The target is a STAS domain-containing protein.

Target sequence: MSSSTTADEQGGSGTVWYRRAASSDGGELSVSVALSDGRALVTVVGGMEWRCTWALEQALDHECLAATSETWLDLSGLEFADSSLLHLLLDAQRVHRARDARLVLAGALQPVVERLFTVTGTSAFFLRTPL

Starting minibinder sequence: MEEVRVPAGEGQELDVQEIERDGKLYLEIILVLSDDPKEPIKQRIPEELRPKITEEEAEELRRLVKEYKETGESKPLADFIIKLMQKGIEKFLQ

Co-folded model of the target and the binder:
Amino acid sequence: MSSSTTADEQGGSGTVWYRRAASSDGGELSVSVALSDGRALVTVVGGMEWRCTWALEQALDHECLAATSETWLDLSGLEFADSSLLHLLLDAQRVHRARDARLVLAGALQPVVERLFTVTGTSAFFLRTPL
Amino acid sequence: MEEVRVPAGEGQELDVQEIERDGKLYLEIILVLSDDPKEPIKQRIPEELRPKITEEEAEELRRLVKEYKETGESKPLADFIIKLMQKGIEKFLQ
Repeated sequence: MSSSTTADEQGGSGTVWYRRAASSDGGELSVSVALSDGRALVTVVGGMEWRCTWALEQALDHECLAATSETWLDLSGLEFADSSLLHLLLDAQRVHRARDARLVLAGALQPVVERLFTVTGTSAFFLRTPL
Repeated sequence: MEEVRVPAGEGQELDVQEIERDGKLYLEIILVLSDDPKEPIKQRIPEELRPKITEEEAEELRRLVKEYKETGESKPLADFIIKLMQKGIEKFLQ
């Protein structure tokens, strides 16, 4: 007899971690982590500003990633970003490399994020894959 | 070097200034993002990514600033600033 009840409203199927950051200015960022086949999928929705970065930082630092060889970071739902995103992503990339894992940006980036990477010359430092 | 604002394409600008900390030269970089022309957003590049520059690089930067001010051609200066930023990022990733 199965007595397991799943009440996973926040992340849908396969989500093992979820956080929502909100700021007093109305900024909101949702971050989820799902694990499958030695890969993590980190999905980001909303606006990244410095007060909300902790949610993505915690997702990318989470212990559940330690058993994975790849982290796919889906930023397609990210509608705004500031320079704190750059530091966070570069630091996460360094941490992944130190454990012989890869951080890969998945999906299409929205124009505001593409412009941030272009203006700073950072596009070349990130691995990308289409979903 | 005095603070200089340089077009970086797509209506965005780089605002740069040489600074000295503990006897070393750095390039302070502020992104000026103009998605809304009424309210541009200024974002300082995090200190950990700030490129350390050599005396030779500082001299080249000043030469390119002079050329930009004399000719109005911003691309050589903007390209050099991006190269310096990439160097800082490469060091951060080591």

All structures and changes in binding described here are computed predictions, not measurements.

## Step 1: Q86I

Q: In the binder's second helix, Q86 hydrogen-bonds to the backbone of target G121 and rests against F125. How would you describe the impact of Q86I on binding?

A: Strongly negative, by prediction. No reliable complex emerges, so the starting design remains the incumbent, the best so far. Isoleucine's side chain cannot form the hydrogen bond, which may explain the loss.

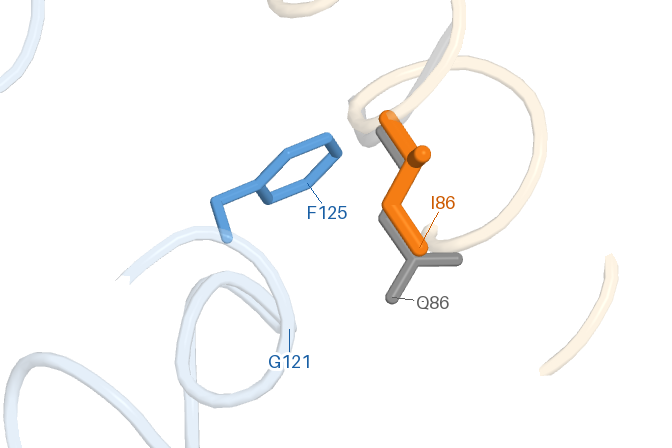
Q86I near target G121 and F125, with the old side chain in gray, the new one in orange and target residues in blue. Each close-up shows one of several predicted models, with close polar atoms joined by dashes; some don't hold up in repeat predictions, and the text doesn't count them.

## Step 2: I82V

Q: Binder I82, in the same helix, only grazes target T118, V119 and G121. What would you expect I82V to do to binding strength?

A: Essentially nothing is predicted to change, and the incumbent stays. Valine brushes target V119, T120 and G121; with such light contact, a methyl group probably matters little.

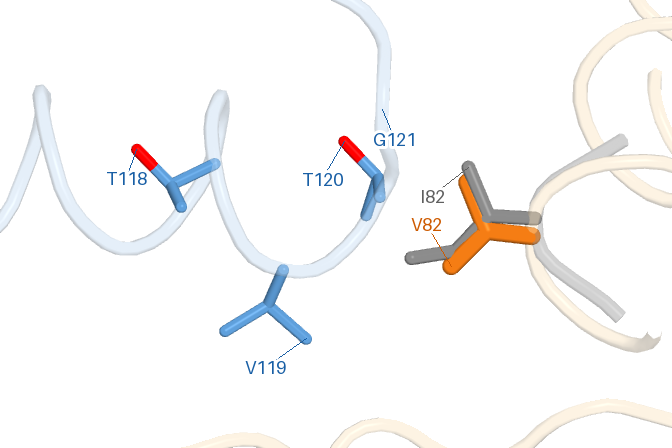
I82V beside target T118, V119, T120 and G121.

## Step 3: I89V

Q: Binder I89, also in the second helix, sits against target L90, T122 and F125. What's the verdict on I89V?

A: Favourable: predicted binding improves, and V89 is carried forward. Valine keeps target L90 and F125 but gives up T122. The smaller hydrophobic side chain may let the helix settle more comfortably on this patch.

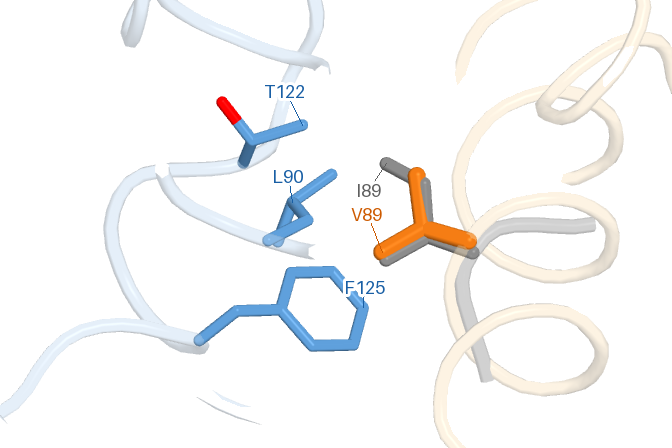
I89V with target L90, T122 and F125.

## Step 4: E39N

Q: Binder E39 lies in a loop and has no lasting contact with the target. Does E39N affect recognition?

A: No, modelled recognition is about the same, and the mutation is not kept. Asparagine does not engage the target either, so the charge here seems unimportant.

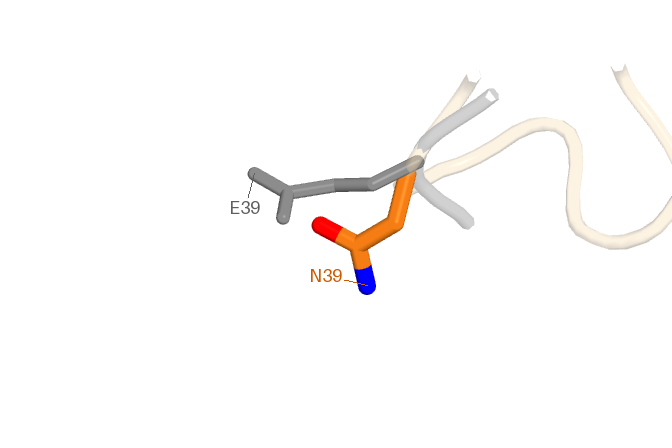
E39N, with no target residue close enough to draw.

## Step 5: M85S

Q: Binder M85 reaches from the second helix to lie against target T120. Is binding lower or higher after M85S?

A: Much lower in the prediction, so M85 stays. Serine hydrogen-bonds to the backbone of target T120. Elsewhere, binder V89 picks up target T122, the backbone of binder L93 bonds to target R97, and binder L49 leaves target H87. The new interactions apparently cannot replace methionine's nonpolar bulk.

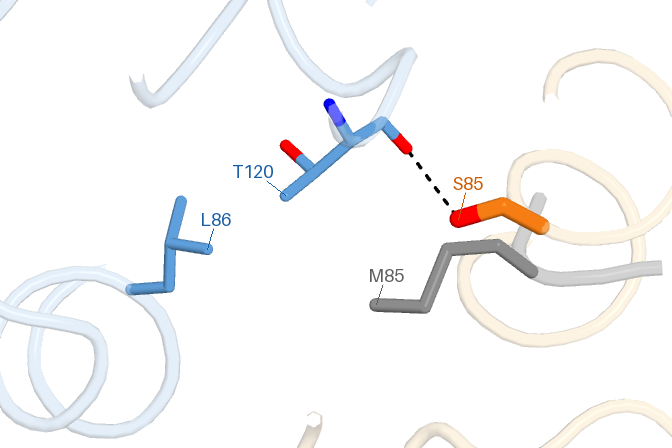
M85S near target L86 and T120.

## Step 6: L93F

Q: Near the end of the second helix, binder L93 nestles against target L90 and F125. How would you describe the impact of L93F?

A: The computed effect on binding is strongly negative, and the incumbent stands. The variant cannot be placed reliably on the target. A rigid aromatic ring may be too large for the space leucine fills.

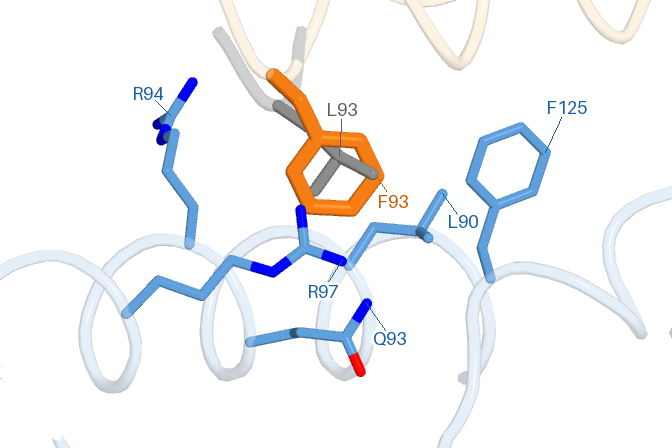
L93F among target L90, Q93, R94, R97 and F125.

## Step 7: Q86V

Q: Binder Q86 touches target G121 and F125 from the second helix and hydrogen-bonds to the G121 backbone. What would you expect Q86V to do to binding?

A: Weaken it greatly, the prediction suggests, so Q86 stays. No dependable bound structure results. Like isoleucine, valine branches close to the backbone and lacks an amide, suggesting that glutamine's reach and hydrogen bonding matter.

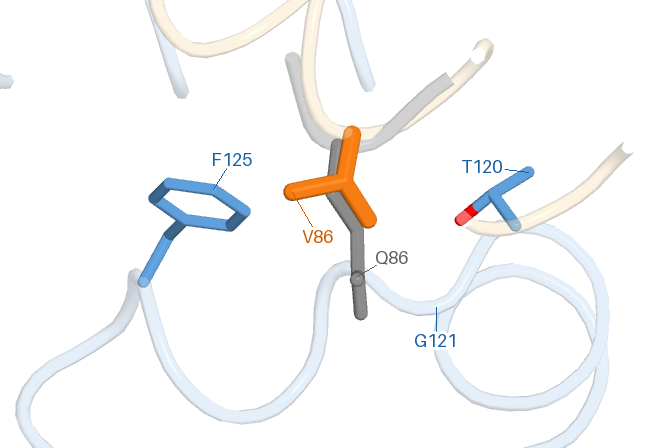
Q86V beside target T120, G121 and F125.

## Step 8: L14K

Q: On the binder's second strand, L14 makes only glancing contact with target V119. What's the verdict on L14K?

A: Favourable, with stronger predicted binding, and K14 joins V89 in the incumbent. Lysine lies against target V119 and hydrogen-bonds to its backbone. Its long chain probably supplies nonpolar contact while bringing an amino group to the carbonyl oxygen.

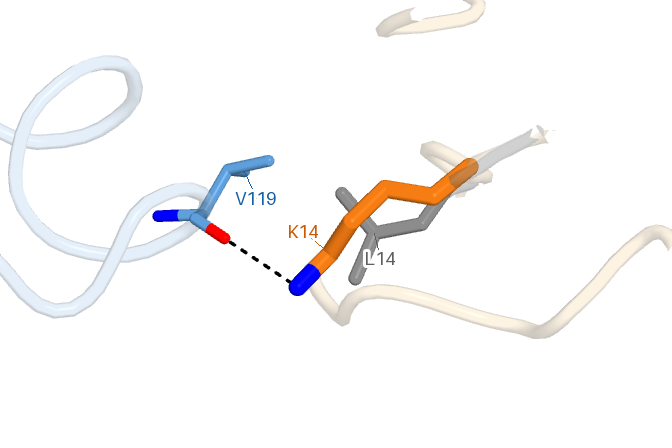
L14K next to target V119.

## Step 9: E13A

Q: Binder E13, on the same strand, has no persistent contact with the target. Does E13A affect recognition?

A: Yes, predicted recognition is badly compromised, and E13 is retained. The variant has no reliable placement, and the contacts do not explain why. An effect on the binder's own fold is one possibility.

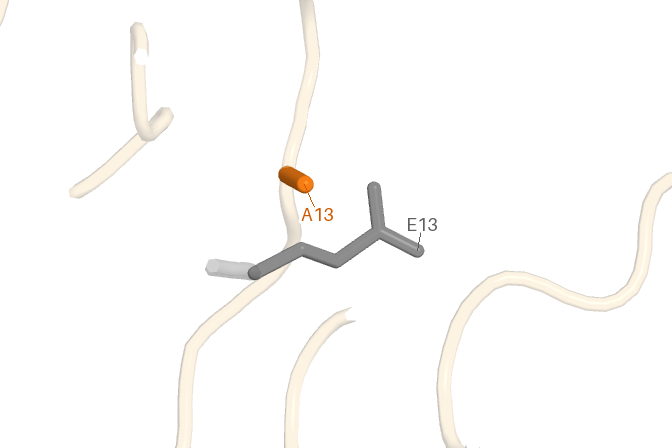
E13A, with no target residue near enough to show.

## Step 10: I45Y

Q: Binder loop residue I45 just brushes target T120. Is binding lower or higher after I45Y?

A: Higher, as modelled, so Y45 is carried forward with K14 and V89. Tyrosine presses against target L86 and T120. Binder L33 also gains contact with target V119, while binder L49 loses target H87. The larger side chain plausibly fills space that isoleucine leaves open.

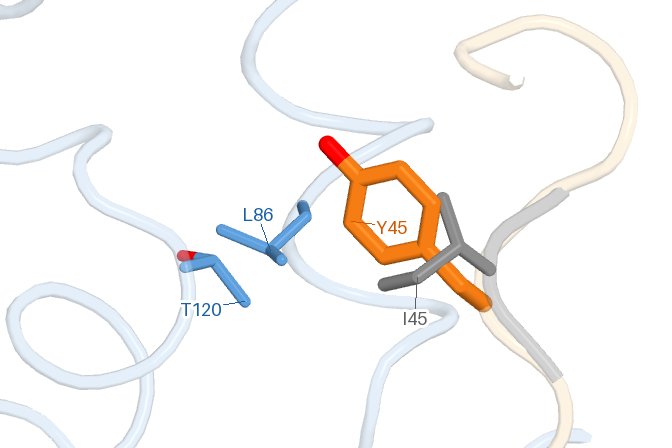
I45Y with target L86 and T120.

## Step 11: E48Q

Q: Binder E48, in the same loop, leans on target H87. How would you describe the impact of E48Q?

A: Strongly negative for predicted binding, leaving the incumbent in place. No trustworthy complex is found. Glutamine is similar in size but neutral, so glutamate's charge may matter beside the histidine, although no salt bridge is modelled there.

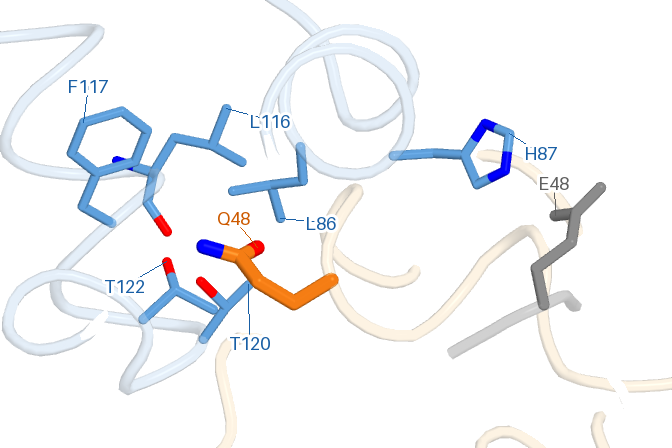
E48Q laid onto the earlier design's pose, with target H87, L86 and T120 among the residues shown.

## Step 12: P46L

Q: Binder loop residue P46 rests on target S83 and H87. What would you expect P46L to do to binding?

A: It is predicted to weaken it sharply, so P46 stays. The variant's position on the target is uncertain. Proline restricts the backbone and may hold this loop in a shape that leucine cannot maintain.

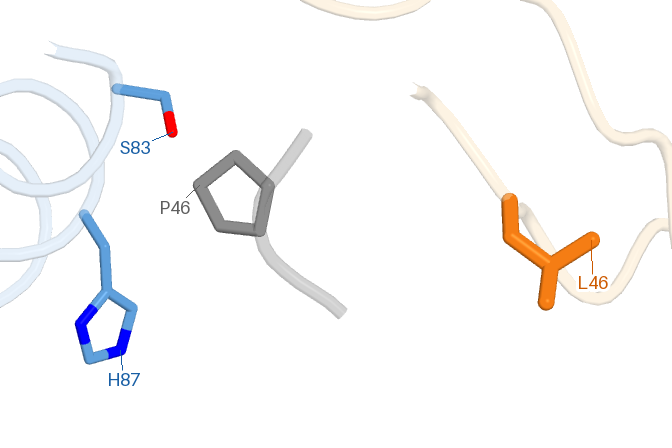
P46L laid onto the earlier design's pose, near target S83 and H87.

## Step 13: F92Q

Q: In the second helix, binder F92 contacts target H87, L90, D91 and R94, and its backbone hydrogen-bonds to that arginine. What's the verdict on F92Q?

A: Unfavourable, with weaker predicted binding, and the incumbent holds. Glutamine only skims the same target residues. A flexible polar side chain probably cannot cover this surface as the broad ring does.

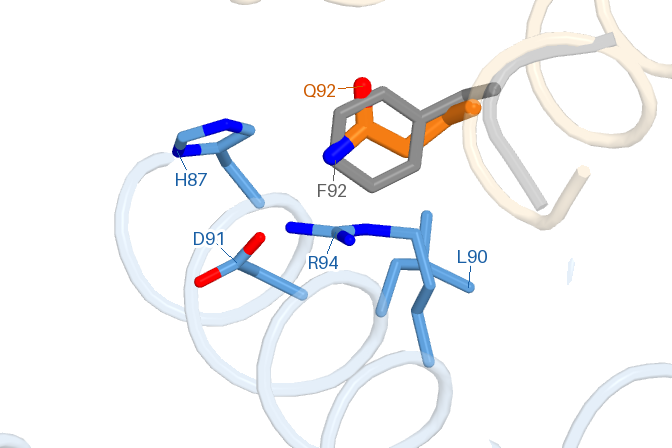
F92Q among target H87, L90, D91 and R94.

## Step 14: I82V

Q: In the incumbent's second helix, I82 now sits against target T120 and G121. Does I82V affect recognition in this setting?

A: No, computed recognition is essentially unchanged, and I82 stays. Valine lightly touches target V119 and G121. As in step 2, the extra methyl group seems to contribute little, despite its closer contact here.

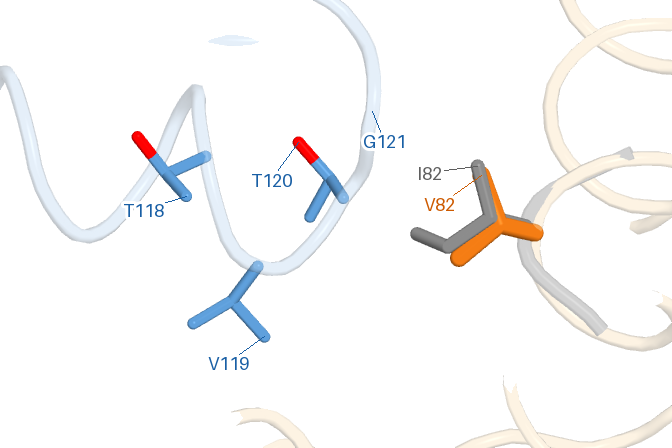
I82V near target T118, V119, T120 and G121.

## Step 15: F92I

Q: Binder F92 spans target H87, L90, D91 and R94 from the second helix, with a backbone hydrogen bond to R94. Is binding lower or higher after F92I?

A: Far lower, by prediction, so F92 remains. No convincing bound arrangement appears. Taken with F92Q, this suggests that the ring's size and flatness matter, and that hydrophobicity alone is insufficient.

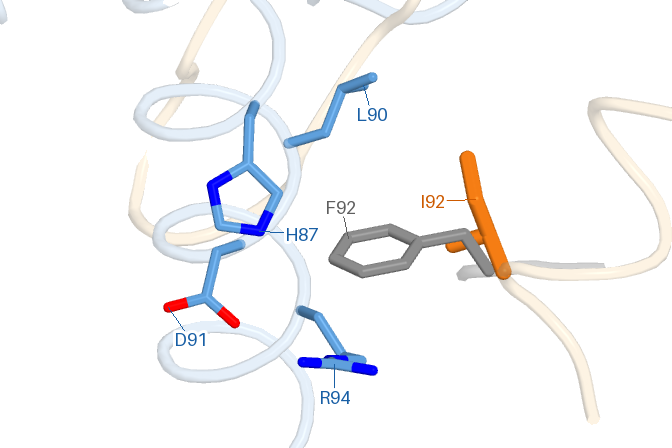
F92I laid onto the earlier design's pose, with target H87, L90, D91 and R94.

## Step 16: L49N

Q: Binder loop residue L49 is tucked against target L86 and L90. How would you describe the impact of L49N?

A: The expected effect on binding is strongly negative, and the mutation is dropped. The complex cannot be modelled with confidence. Asparagine is polar and probably pays to shed water beside target leucines whose side chains offer no hydrogen bonds.

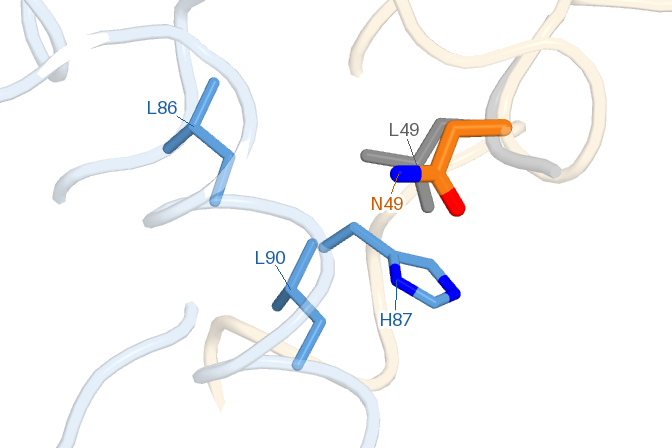
L49N laid onto the earlier design's pose, beside target L86, H87 and L90.

## Step 17: Y45F

Q: Binder Y45 extends from its loop onto target L86 and T120. What would you expect Y45F to do to binding?

A: Weaken it greatly, according to the prediction, so Y45 stays. Phenylalanine merely grazes target S83. Binder L49 regains target H87, but binder Q12 loses target R115, and binder I82 loses its packing against target T120 and G121. The hydroxyl may help position the ring, though it has no modelled hydrogen bond to the target.

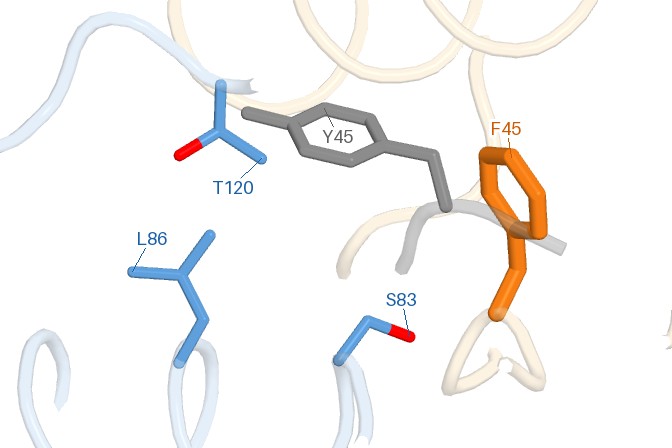
Y45F with target S83, L86 and T120.

## Step 18: L93F

Q: With K14 and Y45 now present, binder L93 still meets target L90 and F125 from the second helix. What's the verdict on L93F here?

A: Very unfavourable: predicted binding is far weaker, and L93 is kept. As in step 6, no reliable complex results, consistent with the ring fitting poorly in either background.

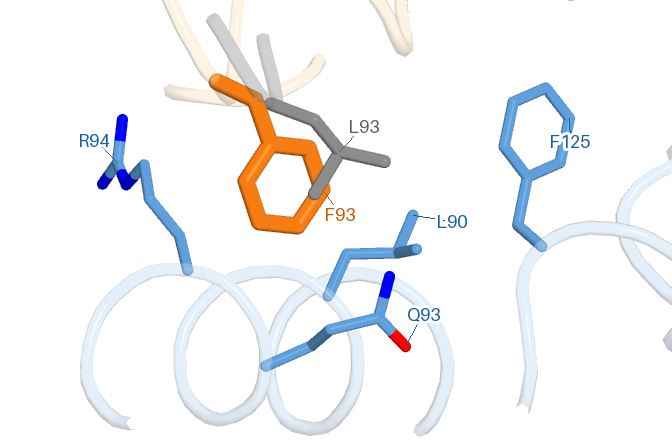
L93F laid onto the earlier design's pose, near target L90, Q93, R94 and F125.

## Step 19: P46T

Q: Binder P46 contacts target S83 and H87 from its loop. Does P46T affect recognition?

A: Yes, modelled recognition suffers severely, and the incumbent stands. The variant has no dependable placement. Small, polar threonine and larger, nonpolar leucine both fare badly, which points to a likely need for proline's ring and backbone constraint.

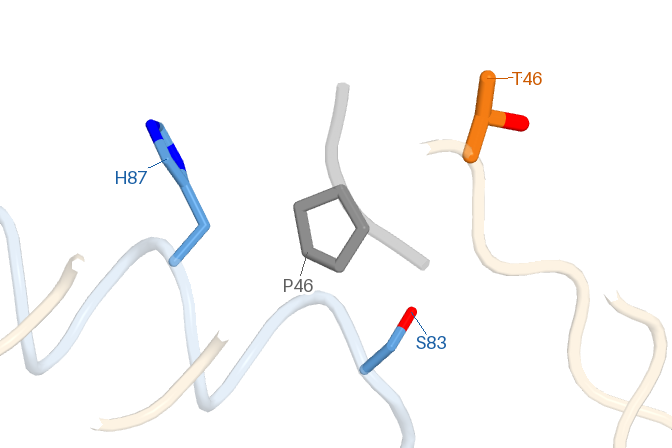
P46T laid onto the earlier design's pose, beside target S83 and H87.

## What the predictions favour

The best design carries I89V, L14K and I45Y, and its predicted binding is far better than that of the starting design.

Final sequence: MEEVRVPAGEGQEKDVQEIERDGKLYLEIILVLSDDPKEPIKQRYPEELRPKITEEEAEELRRLVKEYKETGESKPLADFIIKLMQKGVEKFLQ

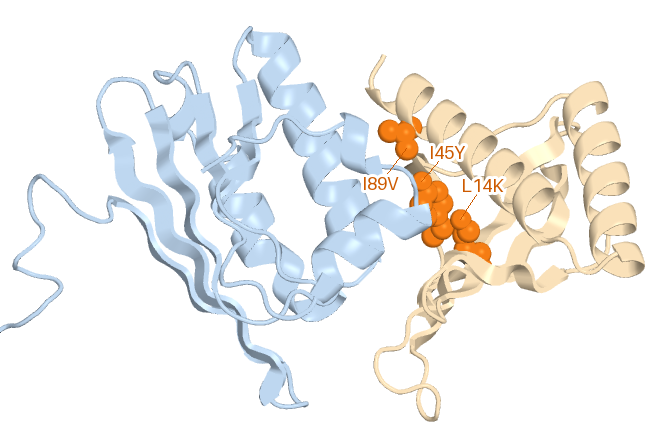
The final complex, with the target in pale blue, the binder in pale orange and the side chains changed by L14K, I45Y and I89V as orange spheres.

The predictions favour closely fitted nonpolar side chains over target L86, H87, L90, T120 and F125. On the binder's second helix, that means methionine at 85, compact valine at 89, an aromatic ring at 92 and leucine at 93. In the binder's loop, it means proline at 46 and leucine at 49, accompanied by tyrosine with its hydroxyl at 45 and charged glutamate at 48.

They also favour long polar side chains that reach the target's backbone: binder K14 to target V119, and binder Q86 to target G121. Binder D35 forms a salt bridge with target R115, and binder Q43 and R44 hydrogen-bond to target S83, though no step tests these positions.

Binder positions 39 and 82 tolerate the conservative mutations tried, without gain. The predictions argue against putting small polar residues at binder positions 49 and 85, enlarging L93 to phenylalanine, or replacing Q86 with a branched hydrophobic residue. They likewise disfavour removing the ring of binder P46 or F92, the hydroxyl of Y45 or the charge of E48. Even binder E13, which has no steady contact with the target, is predicted to serve far better than alanine.